# Side-chain replacements in a minibinder against a plant U-box protein

An arginine stood at one edge of the site, in a basic patch beside a largely hydrophobic helical face. The target was a U-box domain-containing protein from Mesangiospermae, possibly a single domain of it, and the binder was a 74-residue miniprotein. All structures and binding outcomes were computed, and none was tested experimentally.

Target sequence: MEAGIVTALLEILNNKKLGMVDEALSIFLLLASHPSCRSEVGTTSFVEIIVQIIKEGTPKNKECALSVLLELGLNNNSLMVHALGFGLHEHLSDIAKTGTSRAQRKANSLIQLSRKCS

Starting binder: SIKEKIKGWETLIKIAKKVKKNIKKFPSSFSGEFEFKEEDDEDEDDSVMLNPLEYAKKILKRFERKKKKAKKLA

In the starting model, binder helix 1 lay against target I5, L9, I12, M20 and I27, and helix 2 against target E23, S26, I27 and L30. A binder strand and loop reached the basic patch of target R102, R105 and K106. Each candidate was built on the running best and compared with it. Replacements always refer to binder positions.

## 1. S31L+F34L+F63L

For the S31L+F34L+F63L variant, predicted affinity held steady, and the starting design remained the running best. Position 31 exchanged a backbone hydrogen bond with target S33 for packing on P35. The leucine at 34 kept target L29 and L30 but lost S33, and the one at 63 kept E23 but lost I27. Smaller hydrophobic side chains appeared adequate in this combination.

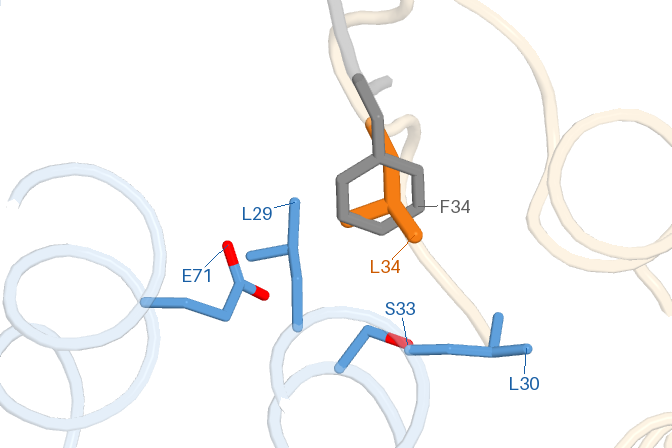
F34L beside target L29, L30, S33 and E71, with the old side chain gray, the new one orange and target residues blue. In every panel, a dashed line is a polar contact in that particular model; the text follows the consensus of the predictions, so the two can differ.

## 2. P52L+K66D

P52L+K66D was predicted to be a worse binder and was dropped. Leucine improved the packing of position 52 on target L30. Further along helix 2, however, a salt bridge with target E23 gave way to two neighboring negative charges, a plausible source of the decline.

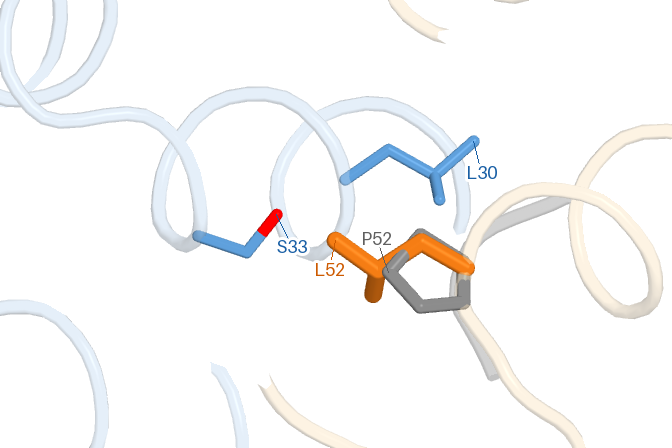
P52L with target L30 and S33.

## 3. K5N+E35F

The K5N+E35F variant's predicted engagement with the target remained steady, so it was not adopted. Position 5 traded packing on target M20 for a hydrogen bond to the L18 backbone. On the strand, phenylalanine lost the salt bridges with target R105 and K106 but still lay against R102. A new hydrogen bond from binder S47 to that arginine may have compensated.

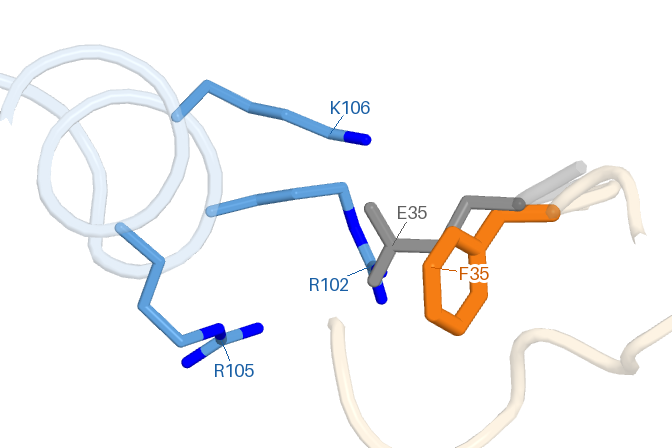
E35F with target R102, R105 and K106.

## 4. V19L+F30L+K66Q

Introduced into the binder, V19L+F30L+K66Q lowered predicted affinity and was discarded. The leucines kept the old contacts and added target L31 and S33, respectively. Glutamine at 66 found no stable partner, suggesting that the extra packing did not repay the lost salt bridge with target E23.

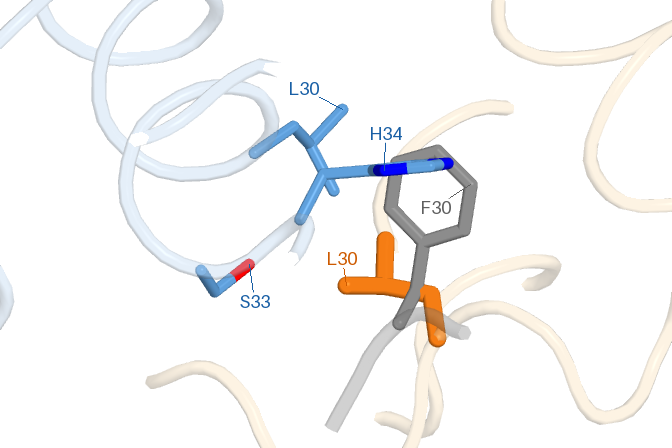
F30L with target L30, S33 and H34.

## 5. L12F+F30A+E35L

For L12F+F30A+E35L, modelled affinity fell sharply, and the candidate was rejected. Binder L12 had rested on target I12 and M20; phenylalanine also reached L9, E23, A24 and I27, and the binder shifted. Position 30 lost target H34, and position 35 left the basic patch. Crowding under helix 1 and the loss of these anchors were both possible causes.

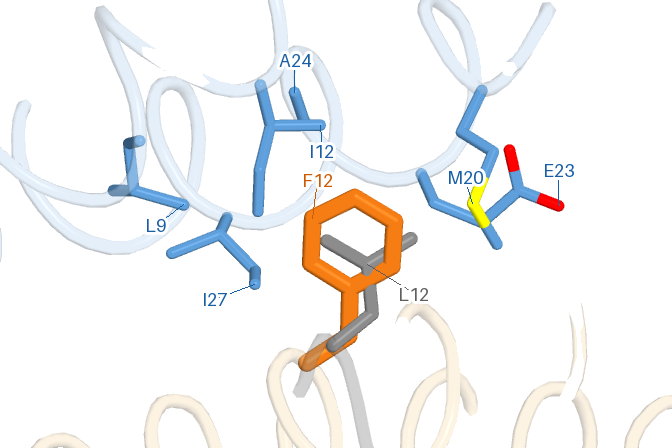
L12F with target L9, I12, M20, E23, A24 and I27.

## 6. E4A+G8A+E35M

E4A+G8A+E35M was predicted to bind less well and was set aside. Position 4 stayed peripheral, while the added methyl group at 8 packed on target I12, L18 and M20. Methionine at 35 kept target R102 but could not form the salt bridges, which may have outweighed that gain.

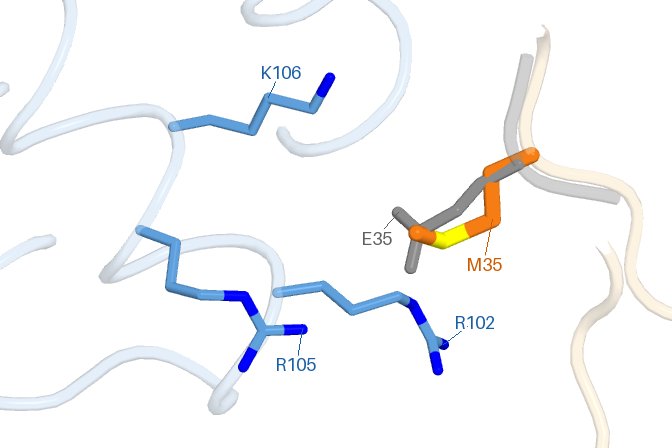
E35M with target R102, R105 and K106.

## 7. L12Y+I23V+K66Q

With L12Y+I23V+K66Q, predicted engagement faded markedly, and the running best stood. Tyrosine spread over the same surface as phenylalanine had and hydrogen-bonded to the target M20 backbone. Valine at 23 settled on target L30, but position 66 lost its salt bridge and binder T11 lost target I12. A ring at 12 may have been too bulky for the helix to seat well.

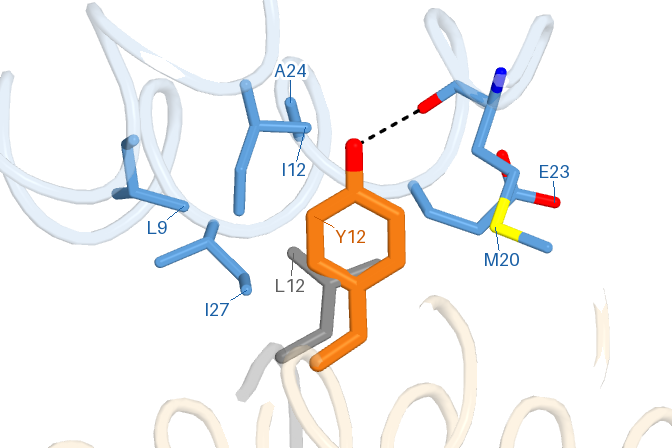
L12Y with target L9, I12, M20, E23, A24 and I27.

## 8. A16S+F34S

A16S+F34S compromised the computed affinity and was not kept. Position 16 still only grazed target I27, whereas serine at 34 gave up the packing on L29, L30 and S33. The binder moved, and its E35 lost target R102 and R105. A hydrophobic residue at 34 probably helped hold the strand in place.

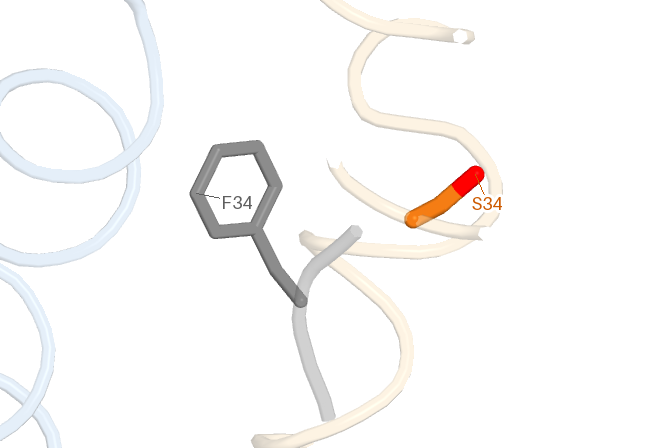
F34S, with the old binder superimposed on the new pose and no target residue close enough to draw.

## 9. L12E+K18I+F30L

For L12E+K18I+F30L, predicted affinity declined steeply, and nothing was carried forward. Glutamate at 12 kept target M20 but lost I12, placing a charge against a nonpolar surface, probably at a cost in desolvation. Position 18 exchanged a salt bridge with target E2 for packing on I5, and position 30 retained H34.

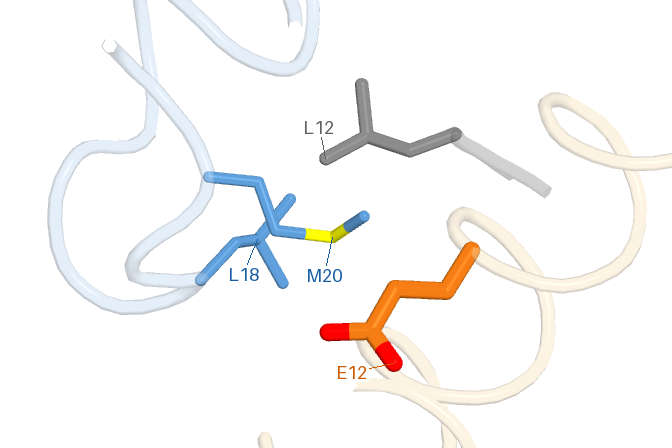
L12E near target L18 and M20, with the old binder superimposed on the new pose.

## 10. L12M+I23V+E35G

L12M+I23V+E35G was modelled as a weaker binder and was dropped. Methionine left target M20 and extended toward L9, E23, A24 and I27, while valine at 23 made no lasting contact. Glycine at 35 removed the salt bridges and may have loosened the strand. The binder shifted, and its F30 lost target H34.

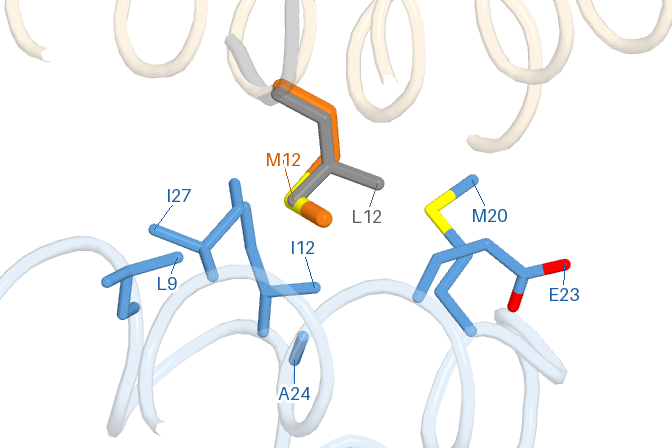
L12M with target L9, I12, M20, E23, A24 and I27.

## 11. G8A+I15K

The G8A+I15K variant's predicted engagement remained steady, leaving the running best unchanged. Alanine packed on target L18 and M20. Lysine at 15 lost target L9 and I27 but kept I5 and formed a salt bridge with E2. Its long aliphatic stem and terminal charge apparently suited this border between nonpolar and acidic surface.

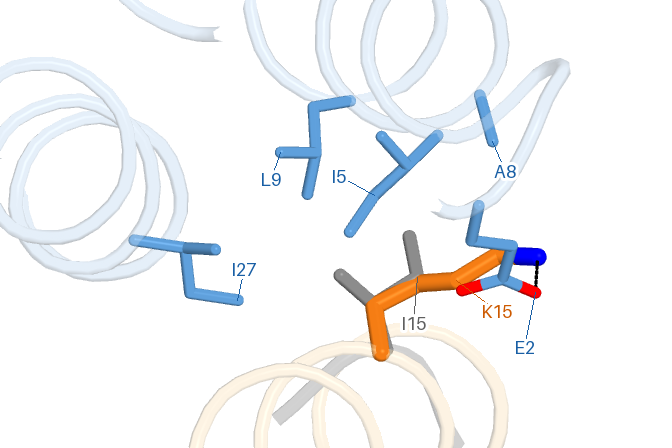
I15K with target E2, I5, A8, L9 and I27.

## 12. E39D+Y55F

Introduced together, E39D+Y55F conserved predicted affinity and were not adopted. The shorter acid at 39 no longer approached the like charge of target E23. Phenylalanine at 55 packed on target S26 and L30 as tyrosine had, suggesting that the hydroxyl was dispensable.

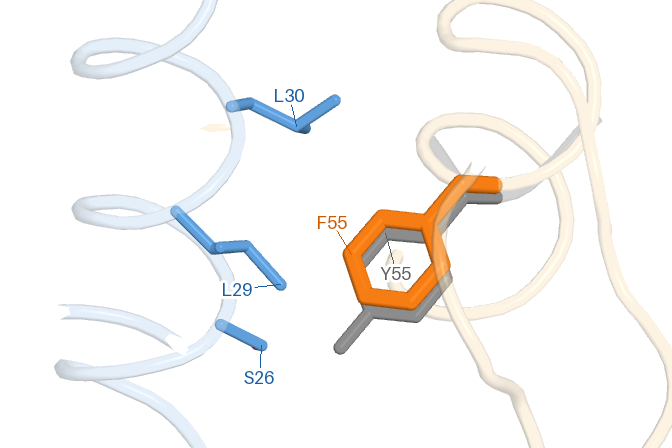
Y55F with target S26, L29 and L30.

## 13. I15M+S29Y

For I15M+S29Y, modelled affinity held level, and the starting design stayed in place. Methionine kept target I5 and L9 but lost I27, while tyrosine gave loop position 29 firmer contact with target H34. The backbone hydrogen bond from binder S31 disappeared without a net penalty, as in candidate 1.

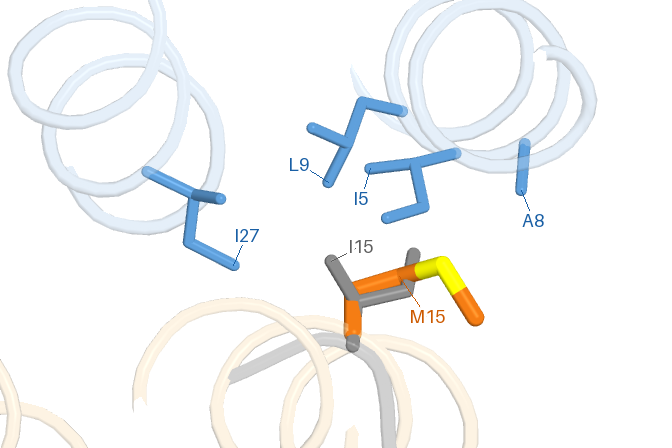
I15M with target I5, A8, L9 and I27.

## 14. K18I+K37V

K18I+K37V was predicted to be a better binder and became the running best. Isoleucine at 18 again traded the salt bridge with target E2 for packing on I5. Binder K37 had sat near the positive charge of target R102, whereas valine packed against that arginine. Relief of repulsion and added nonpolar contact could both have contributed. The gain also suggested that K18I was not the main liability in candidate 9.

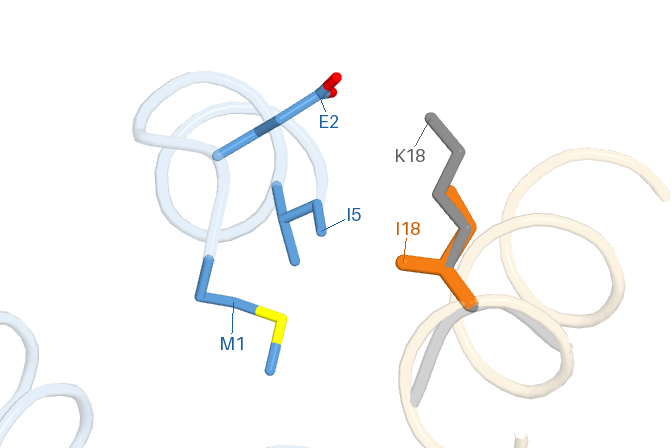
K18I with target M1, E2 and I5.

## 15. N22D+F63M

Predicted engagement remained steady with N22D+F63M, which was not retained. Aspartate at 22 lost contact with target M1. Methionine at 63 covered target E23 and I27 as phenylalanine had, further evidence that this position did not require a ring.

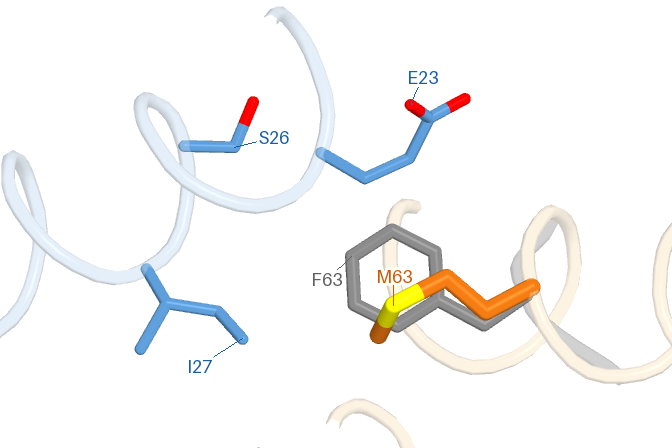
F63M with target E23, S26 and I27.

## 16. K5I+E44H+K69R

Added to the running best, K5I+E44H+K69R improved predicted affinity, and all three replacements were carried forward. Position 5 largely withdrew from target L18 and M20, and position 69 had no stable contact before or after. With histidine at 44, the backbones of binder residues 42 and 44 hydrogen-bonded to target R102, while binder D45 took over the hydrogen bond and packing with S101. This rearranged loop was the likeliest explanation, although E44H was never tested alone.

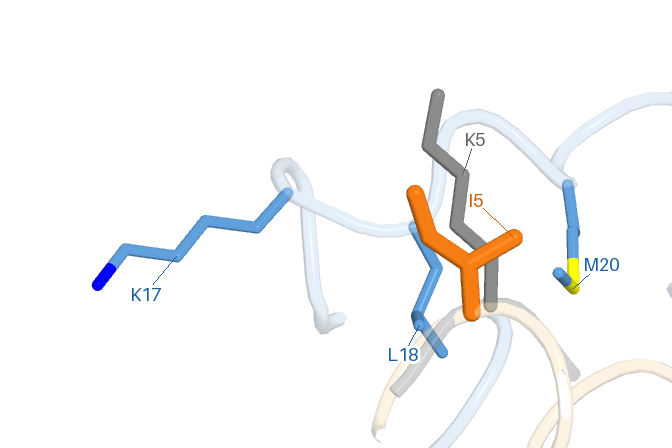
K5I with target K17, L18 and M20.

## 17. F34L+E35M+P52G

For F34L+E35M+P52G, computed affinity dropped heavily, and the candidate was rejected. Position 34 left target L29 and S33 for a backbone hydrogen bond to R102. Methionine at 35 abandoned the basic patch for target L25, S26, L29 and C64, while position 52 remained marginal. Because F34L had been tolerated in candidate 1, the strand's rearrangement may have required the loss of the glutamate or the added flexibility of glycine.

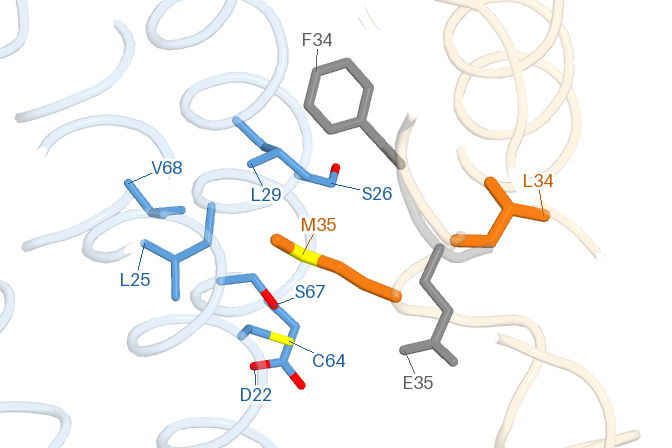
E35M and F34L near target D22, L25, S26, L29, C64, S67 and V68, with the old binder superimposed on the new pose.

## 18. E4M+E42Y

E4M+E42Y was predicted to be a neutral change and was not kept. Methionine packed on target K17 and L18. Tyrosine added packing on target K60 and preserved the backbone hydrogen bond to R102. These additions at the rim seemed to contribute little.

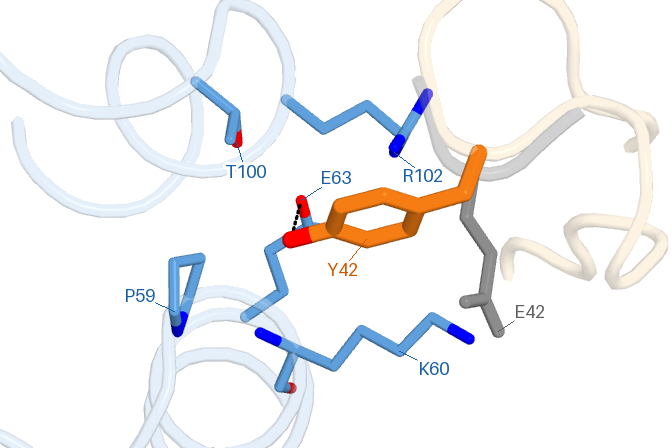
E42Y with target P59, K60, E63, T100 and R102.

## 19. E35H+Y55I

Predicted engagement weakened greatly with E35H+Y55I, which was discarded. Histidine lost the salt bridges and only brushed target K106. Isoleucine at 55 kept target L30 but no longer covered S26 or L29. The loop's hydrogen bonds to target S101 and R102 also disappeared, so the damage probably spread beyond the replaced positions.

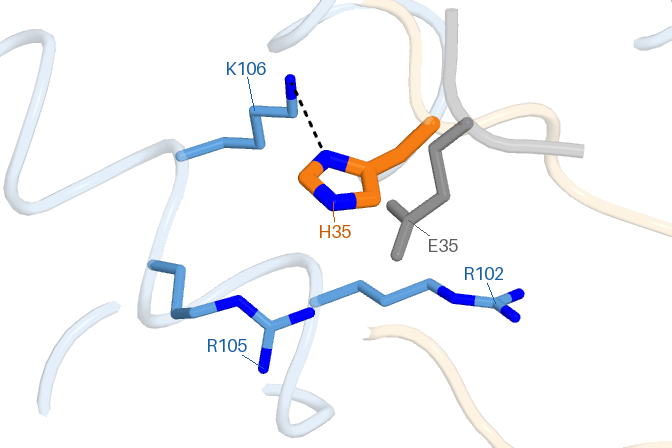
E35H with target R102, R105 and K106.

## Final design and site preferences

Candidate 16 was the best design overall, carrying K5I+K18I+K37V+E44H+K69R relative to the start. Its interface was predicted with confidence.

Final binder: SIKEIIKGWETLIKIAKIVKKNIKKFPSSFSGEFEFVEEDDEDHDDSVMLNPLEYAKKILKRFERKKKRAKKLA

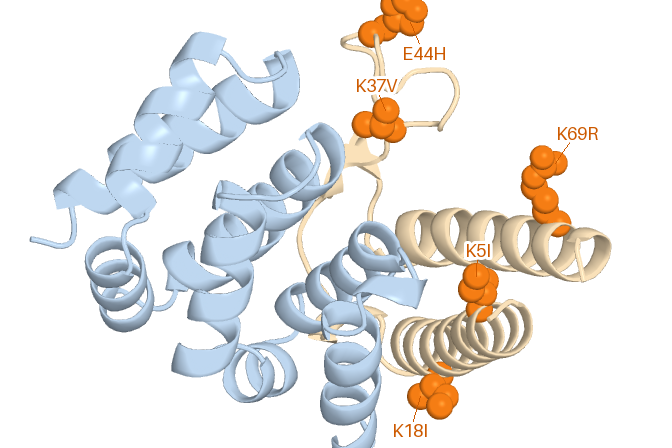
The final complex, with the target pale blue, the binder pale orange and side chains that differ from the start as orange spheres.

Because replacements came in groups, the preferences of single positions were inferred. On the hydrophobic face, the predictions favored leucine at binder position 12 against target I12 and M20, and accommodated isoleucine at 18 against target I5. They also favored phenylalanine at 30 by target H34, a hydrophobic residue at 34 on L29, and an aromatic ring at 55 over S26 and L30. Positions 15 and 63 accepted several side chains with substantial nonpolar surface.

At the charged sites, the predictions favored lysine at 66 opposite target E23 and glutamate at 35 opposite R105 and K106; of the candidates replacing that glutamate, only the one with phenylalanine held level. Target R102 was best served by a nonpolar residue at 37 and hydrogen bonds from the loop backbone at 42 and 44, with binder D45 engaging S101 and R105. The predictions argued against rings or an acid at 12, small side chains at 30 or 34, and like charges facing target E23 or R102. Broader contact alone did not reliably raise predicted affinity.